User: An arginine on a strand of my target faces all three binding loops of a nanobody. The target is an HTH hxlR-type domain-containing protein from Flavobacteriaceae.

Target: MKELLEKKACESKLGAIDDALYAIGGKWKLKIIIALKEGNKRFNELQRALDISARMLSRELKDLELNGFVERKVYTDTPVIIEYELTDYSNSLSDILEALSSWGIKHRKKLIEERS

Starting nanobody: EVQLVESGGGLVQAGGSLRLSCAASGSTVSDSDTGWYRQAPGKQRVVVASILRKGTIKYSNSVKGRFTISRDNAKNTVYLQMNSLKPEDTAVYYCWLAGEIARFYWGQGTQVTVSS

Predicted starting complex, target first:
């Protein structure tokens, strides 16, 4: 009984992690979110901040919009201006971003110490 | 390369109607923010109407209730139906498009002249 419940809990956790990685995984999605925490940015500003190709950035922004984390804001005054903005839903990632950043700092420190 | 071709302009009596068309190639109107500007003689270009990729429609106050923007995704074309035309609507009308990489493209313009 206990071993079966633990196996079911592990399989459920794998499914939950799969869902999370589907929505925010890869090299760029969380970095784009971090860059937008500084404020709204135009496409070229994001491209420079992340050193990412236009094709890749376009694809990543489309995915982030579909998953509800980023909104493309269009100001149709003269001239027309397009910016990218974090949604309120993106706040649900705050603890994840903090944990990942904290772990990344510790991990880099470990690697530097091993090389010295 | 993105190209936009406007048509449907001409001379019309005040109170009349015209339908402008903007045929796009090199980009998909349904995945793009699109709209119309106009430029009266000696004036700067001003926004007339927009239809964004999510379907949001905006009009300038001077045309609300008289103009209708729409698109036909099968023909990759944006339309501006202009009713109850006034001499003040006399201008060159330009289609604009901003695709996935948020780069702006403009057509060559079509002349609309409204005589009293």
């Amino acid at each position: 009984m206990k071993e079966l419940l633990e196996k079911k809990a592990c399989e459920s956790k794998l499914g939950a992690i799969d869902d999370a990685l589907y929505a925010i995984g890869g090299k760029w999605k969380l970095k784009i979110i971090i860059a937008l925490k500084e404020g709204n940015k135009r496409f070229n500003e994001l491209q420079r901040a992340l050193d990412i190709s236009a094709r890749m950035l376009s694809r990543e922004l489309k995915d982030l919009e579909l998953n509800g984390f980023v909104e493309r804001k269009v100001y149709t005054d003269t001239p027309v201006i397009i910016e990218y903005e974090l949604t309120d839903y993106s706040n649900s990632l705050s603890d994840i971003l903090e944990a990942l950043s904290s772990w990344g700092i510790k991990h880099r420190k470990k690697l530097i110490e091993e090389r010295s | 390369e993105v190209q936009l071709v406007e048509s449907g302009g001409g001379l019309v009596q005040a109170g009349g109607s015209l339908r402008l068309s903007c045929a796009a190639s090199g980009s998909t109107v349904s995945d793009s923010d699109t709209g119309w500007y106009r430029q009266a003689p000696g004036k700067q270009r001003v926004v007339v109407a927009s239809i964004l990729r999510k379907g949001t429609i905006k009009y300038s106050n001077s045309v609300k209730g008289r103009f209708t923007i729409s698109r036909d995704n099968a023909k990759n074309t944006v339309y501006l139906q202009m009713n109850s035309l006034k001499p003040e609507d006399t201008a060159v009308y330009y289609c604009w498009l901003a695709g996935e990489i948020a780069r702006f493209y403009w057509g060559q313009g079509t002349q609309v002249t409204v005589s009293s």

How are variants judged?

Reply: Structures and outcomes alike come from computation, not experiment. Each variant is compared with the reference, the best design so far. Numbering runs sequentially along each chain, not by an antibody scheme, and your arginine is Arg72.

User: The binder's Leu52, in CDR2, rests against target Val74. True or false: L52Y binds less tightly than the reference.

Reply: True, as predicted. No reliable pose emerges, perhaps because the ring is too bulky here.

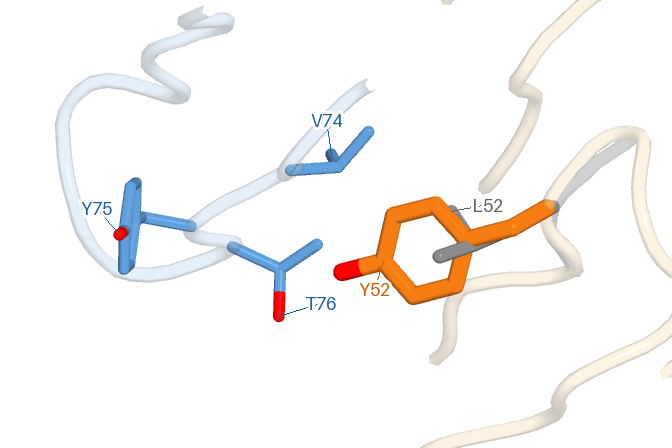
L52Y overlaid on the earlier pose, with the old side chain gray, the new one orange, and target Val74, Tyr75 and Thr76 blue. These views use one predicted model apiece and draw its polar contacts as dashes; some don't hold up in repeat predictions, and the text doesn't count them.

User: In CDR3, Ala98 makes a backbone hydrogen bond with target Arg72. Characterise the outcome of A98M.

Reply: Greatly impaired predicted binding. The nanobody's placement becomes uncertain; a long side chain may keep the backbone from approaching Arg72.

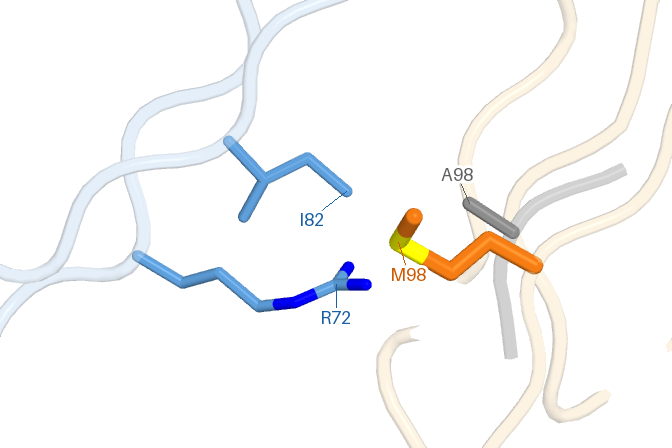
A98M beside target Arg72 and Ile82.

User: Arg53 in CDR2 forms a salt bridge with target Glu65 and lies against Arg72 despite their like charges. How does binding shift, if at all, with R53I?

Reply: It shifts sharply downward in the prediction, with no dependable pose. Losing the salt bridge probably outweighs any relief from repulsion.

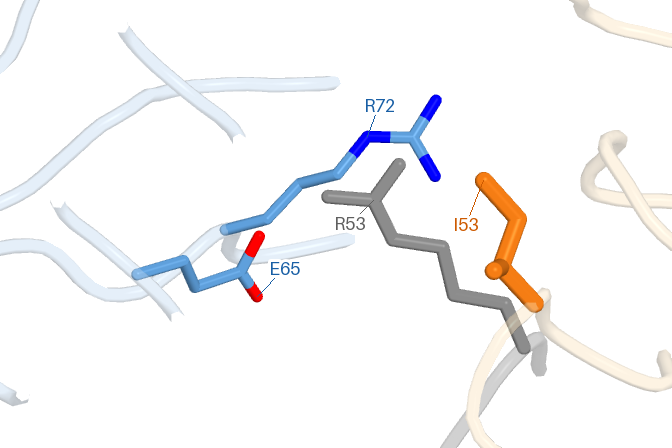
R53I beside target Glu65 and Arg72.

User: Ser50 in CDR2 touches target Thr76. If S50L were built, would it beat the reference?

Reply: Probably not; it is expected to fall short. The pose is unresolved, and leucine may crowd the threonine.

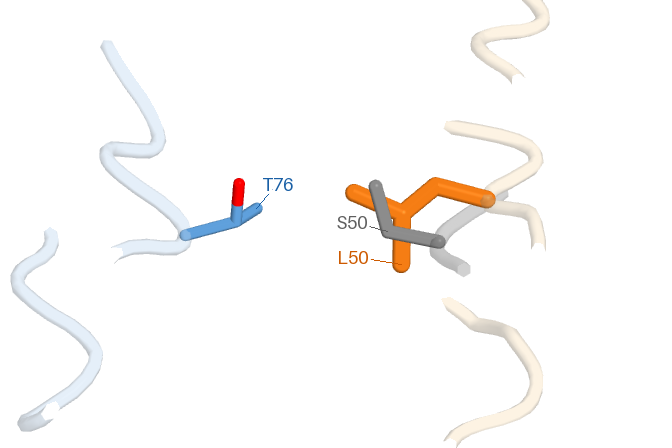
S50L beside target Thr76.

User: Gly99 in CDR3 has a backbone hydrogen bond to target Arg72. Would the nanobody bind better or worse after G99D?

Reply: Better, by prediction, so this becomes the reference. The bond persists, while the binder's Glu100 gains a backbone hydrogen bond to Arg72 and loses its salt bridge to target Lys62. Aspartate may restrain the loop, and its charge may suit this basic patch.

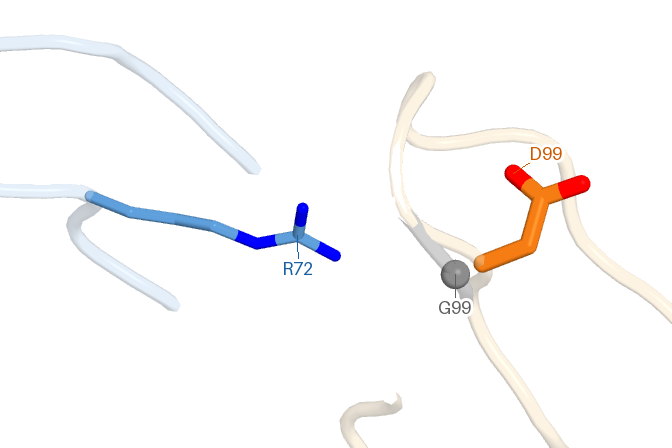
G99D beside target Arg72.

User: Asp33 in CDR1 forms a salt bridge with target Arg72 and touches Val74. Is D33P harmful or helpful?

Reply: Very harmful, the prediction suggests, and no convincing pose remains. Proline removes the charge and may also distort the backbone.

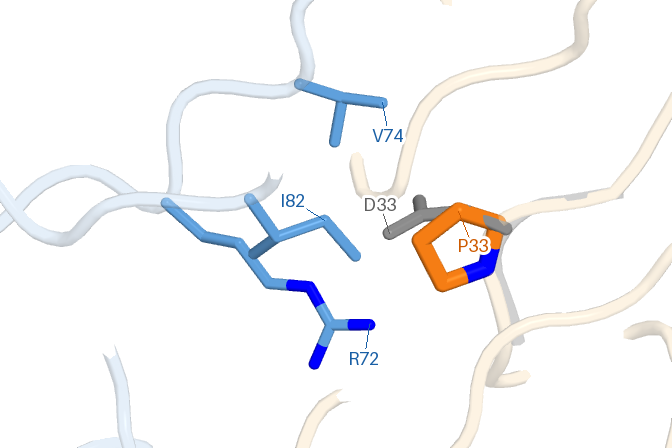
D33P overlaid on the earlier pose, near target Arg72, Val74 and Ile82.

User: Ile101 in CDR3 contacts target Phe43. True or false: I101F binds less tightly than the reference.

Reply: False; it is predicted to bind more tightly and is carried forward. The ring keeps Phe43 and reaches target Ala54 and Ser58, probably covering this helical surface more fully. The binder's Glu100 trades its backbone bond to Arg72 for a hydrogen bond to Ser58.

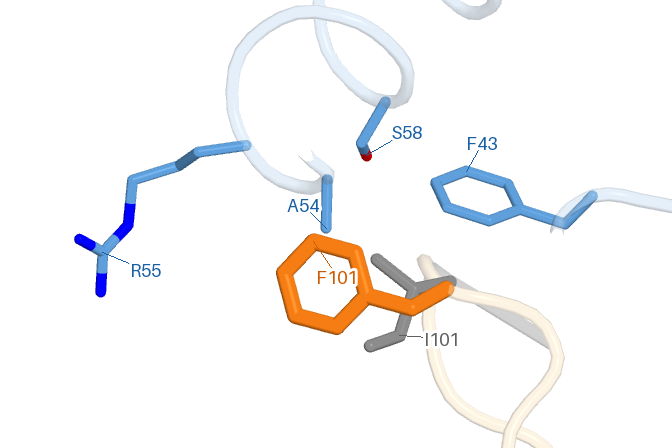
I101F among target Phe43, Ala54, Arg55 and Ser58.

User: Phe104 in CDR3 lies against target Val80 and Ile82. Characterise the outcome of F104D.

Reply: Severely impaired computed binding, without a trustworthy pose. Burying a charge against these hydrophobic side chains is probably costly.

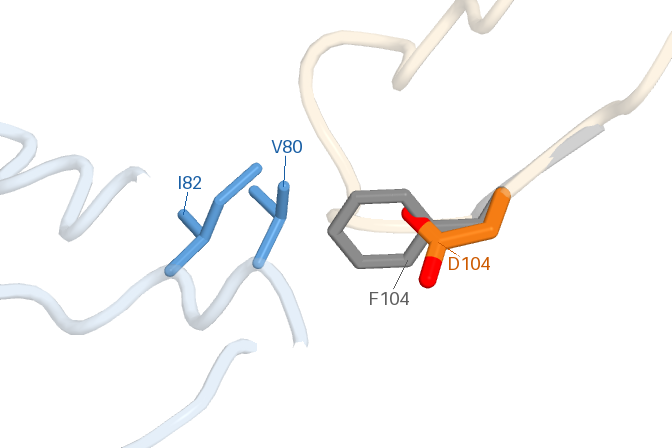
F104D overlaid on the earlier pose, near target Val80 and Ile82.

User: How does binding shift, if at all, when F104I replaces that same ring?

Reply: Predicted binding shifts upward, and the mutation joins the reference. Ile104 keeps Val80 but not Ile82. In the binder's framework, Tyr37 gains a hydrogen bond to the backbone of target Thr76 and contact with Thr78, while Val47 loses its backbone bond to Thr78. A smaller hydrophobic residue may let this target loop settle better against the nanobody.

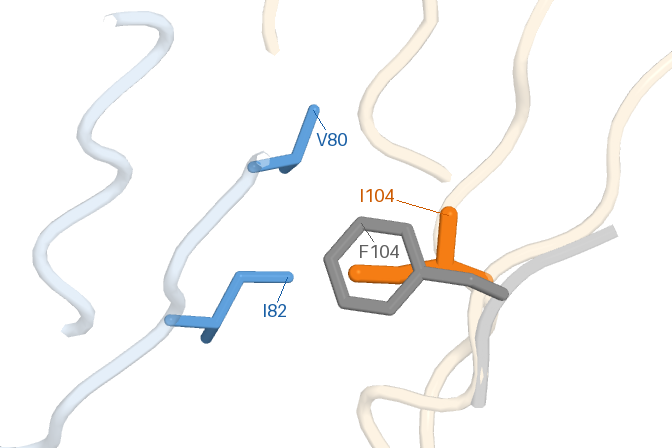
F104I beside target Val80 and Ile82.

User: The binder's Asp99 bonds through its backbone to target Arg72. If D99S were built, would it beat the reference?

Reply: Probably not; its modelled binding is weaker. Serine keeps that bond, though neighbouring Ala98 loses its own. With both glycine and serine trailing aspartate, the negative charge may be what helps.

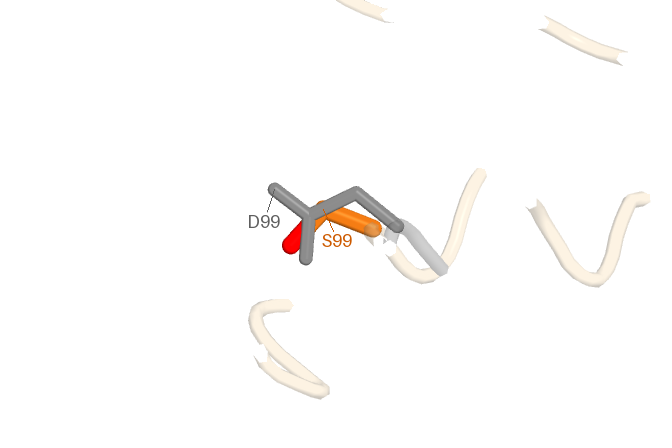
D99S, with no target residue close enough to be drawn.

User: Would binding be better or worse after A98W, at the alanine whose backbone bonds to target Arg72?

Reply: Far worse, by prediction, with no settled pose. Together with methionine, this suggests there is little room here.

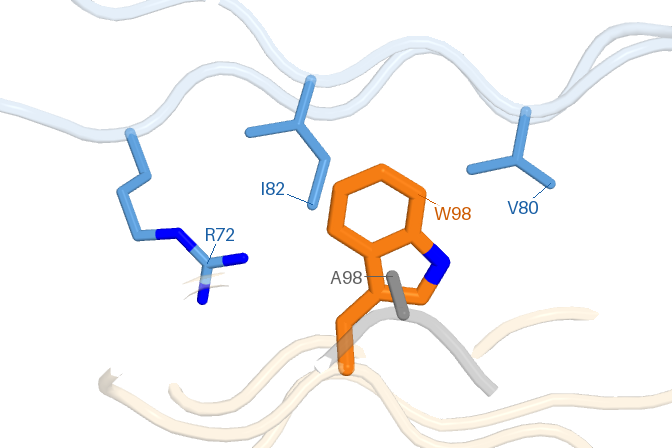
A98W near target Arg72, Val80 and Ile82.

User: Ala102 in CDR3 nestles against target Phe43 and Ile82. Is A102V harmful or helpful?

Reply: Very harmful to predicted binding. Valine keeps those contacts, while the binder's Ala98 loses its backbone bond to Arg72. Branching may displace the loop, but the contacts hardly explain so large a drop.

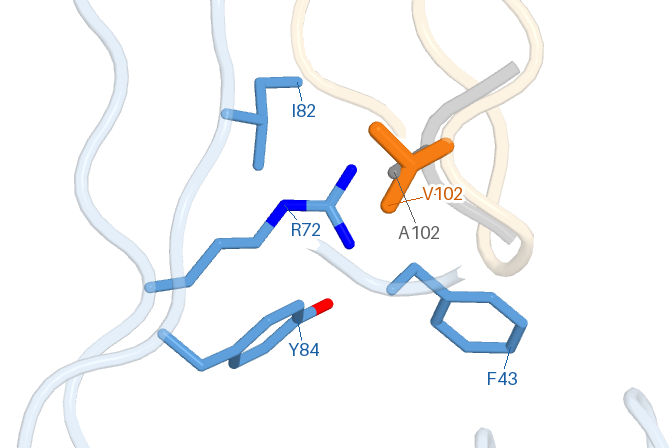
A102V among target Phe43, Arg72, Ile82 and Tyr84.

User: The binder's Asp33 still pairs with target Arg72 and touches Val74. True or false: D33W binds less tightly than the reference.

Reply: True, far less tightly in the prediction. No clear pose emerges, plausibly because tryptophan removes the salt bridge and adds bulk.

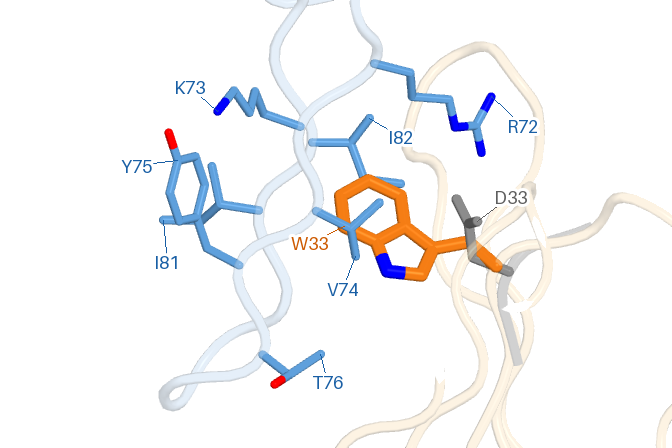
D33W overlaid on the earlier pose, with nearby target residues including Arg72, Val74 and Ile82.

User: Characterise the outcome of D33S, which puts a small polar residue in place of that aspartate.

Reply: Greatly impaired predicted binding, again with an uncertain pose. Serine is unlikely to crowd anything, so the lost charge is the likeliest explanation shared with proline and tryptophan.

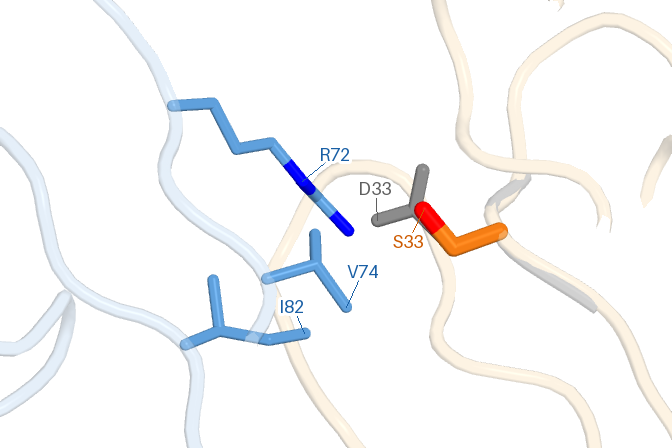
D33S overlaid on the earlier pose, near target Arg72, Val74 and Ile82.

User: Lys54 in CDR2 has no consistent contact with the target. How does binding shift, if at all, with K54R?

Reply: Computed binding stays about level, so the reference keeps lysine. Arg54 forms a salt bridge with target Glu65. Elsewhere, the binder's Tyr37 bonds to the backbone of target Asp77, and its Arg53 is no longer close to target Lys62. The new bridge may add little because Arg53 already pairs with Glu65.

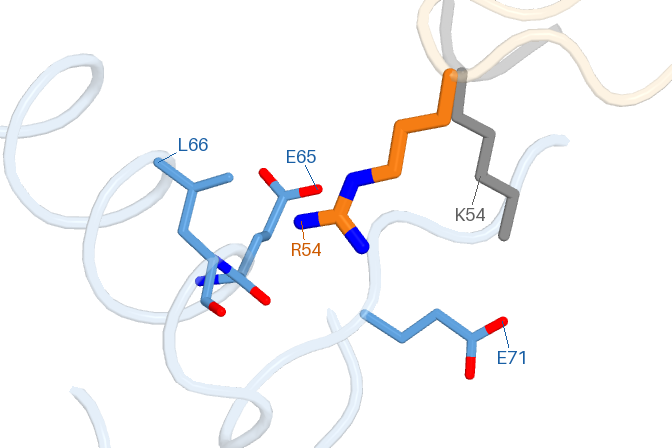
K54R near target Glu65, Leu66 and Glu71.

User: The binder's Leu52 leans on target Val74. If L52I were built, would it beat the reference?

Reply: Probably not; they are predicted to be about even, and leucine stays. Isoleucine also meets Val74, so a similarly sized aliphatic residue seems to fit where tyrosine does not. The binder's Ala98 loses its backbone bond here too, so that loss alone is unlikely to explain D99S or A102V.

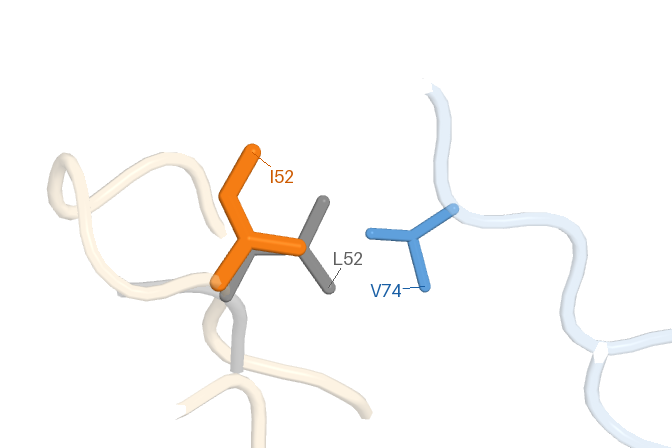
L52I beside target Val74.

User: Which design comes out best overall?

Reply: G99D+I101F+F104I, with all its mutations in CDR3. It has a confidently modelled interface and is predicted to bind far better than the start.

Its sequence: EVQLVESGGGLVQAGGSLRLSCAASGSTVSDSDTGWYRQAPGKQRVVVASILRKGTIKYSNSVKGRFTISRDNAKNTVYLQMNSLKPEDTAVYYCWLADEFARIYWGQGTQVTVSS

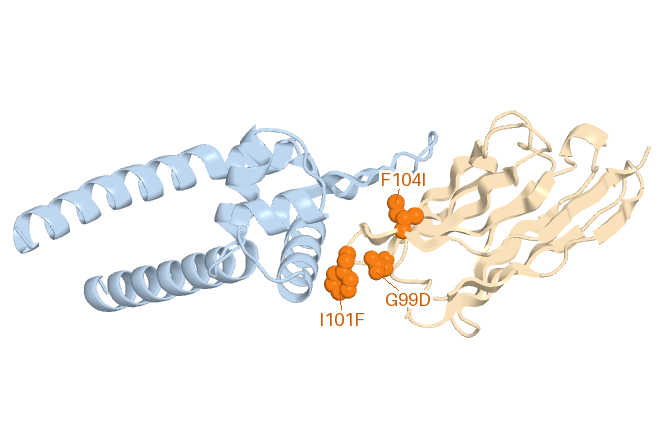
The whole final complex, with the target pale blue, the binder pale orange and the G99D+I101F+F104I side chains as orange spheres.

User: What does this target want from a binder?

Reply: The predictions favor a binder built around target Arg72, with a salt bridge from Asp33, backbone hydrogen bonds from positions 98 and 99, and aspartate at 99. Nearby, the binder's Arg53 pairs with target Glu65, and in the final model its Asp31 and Glu100 pair with target Lys62.

They also favor hydrophobic side chains of matching size: phenylalanine at 101 against target Phe43, Ala54 and Ser58, leucine or isoleucine at 52 against Val74, and isoleucine at 104 against Val80. The binder's Tyr37, Val47, Trp96 and Trp106 line the target loop from Thr76 to Val80, though no variant tests them.

They disfavor enlarging the binder's Ala98 or Ala102, adding bulk at 50 or 52, removing the charge of Asp33 or Arg53, and placing an acidic residue at 104.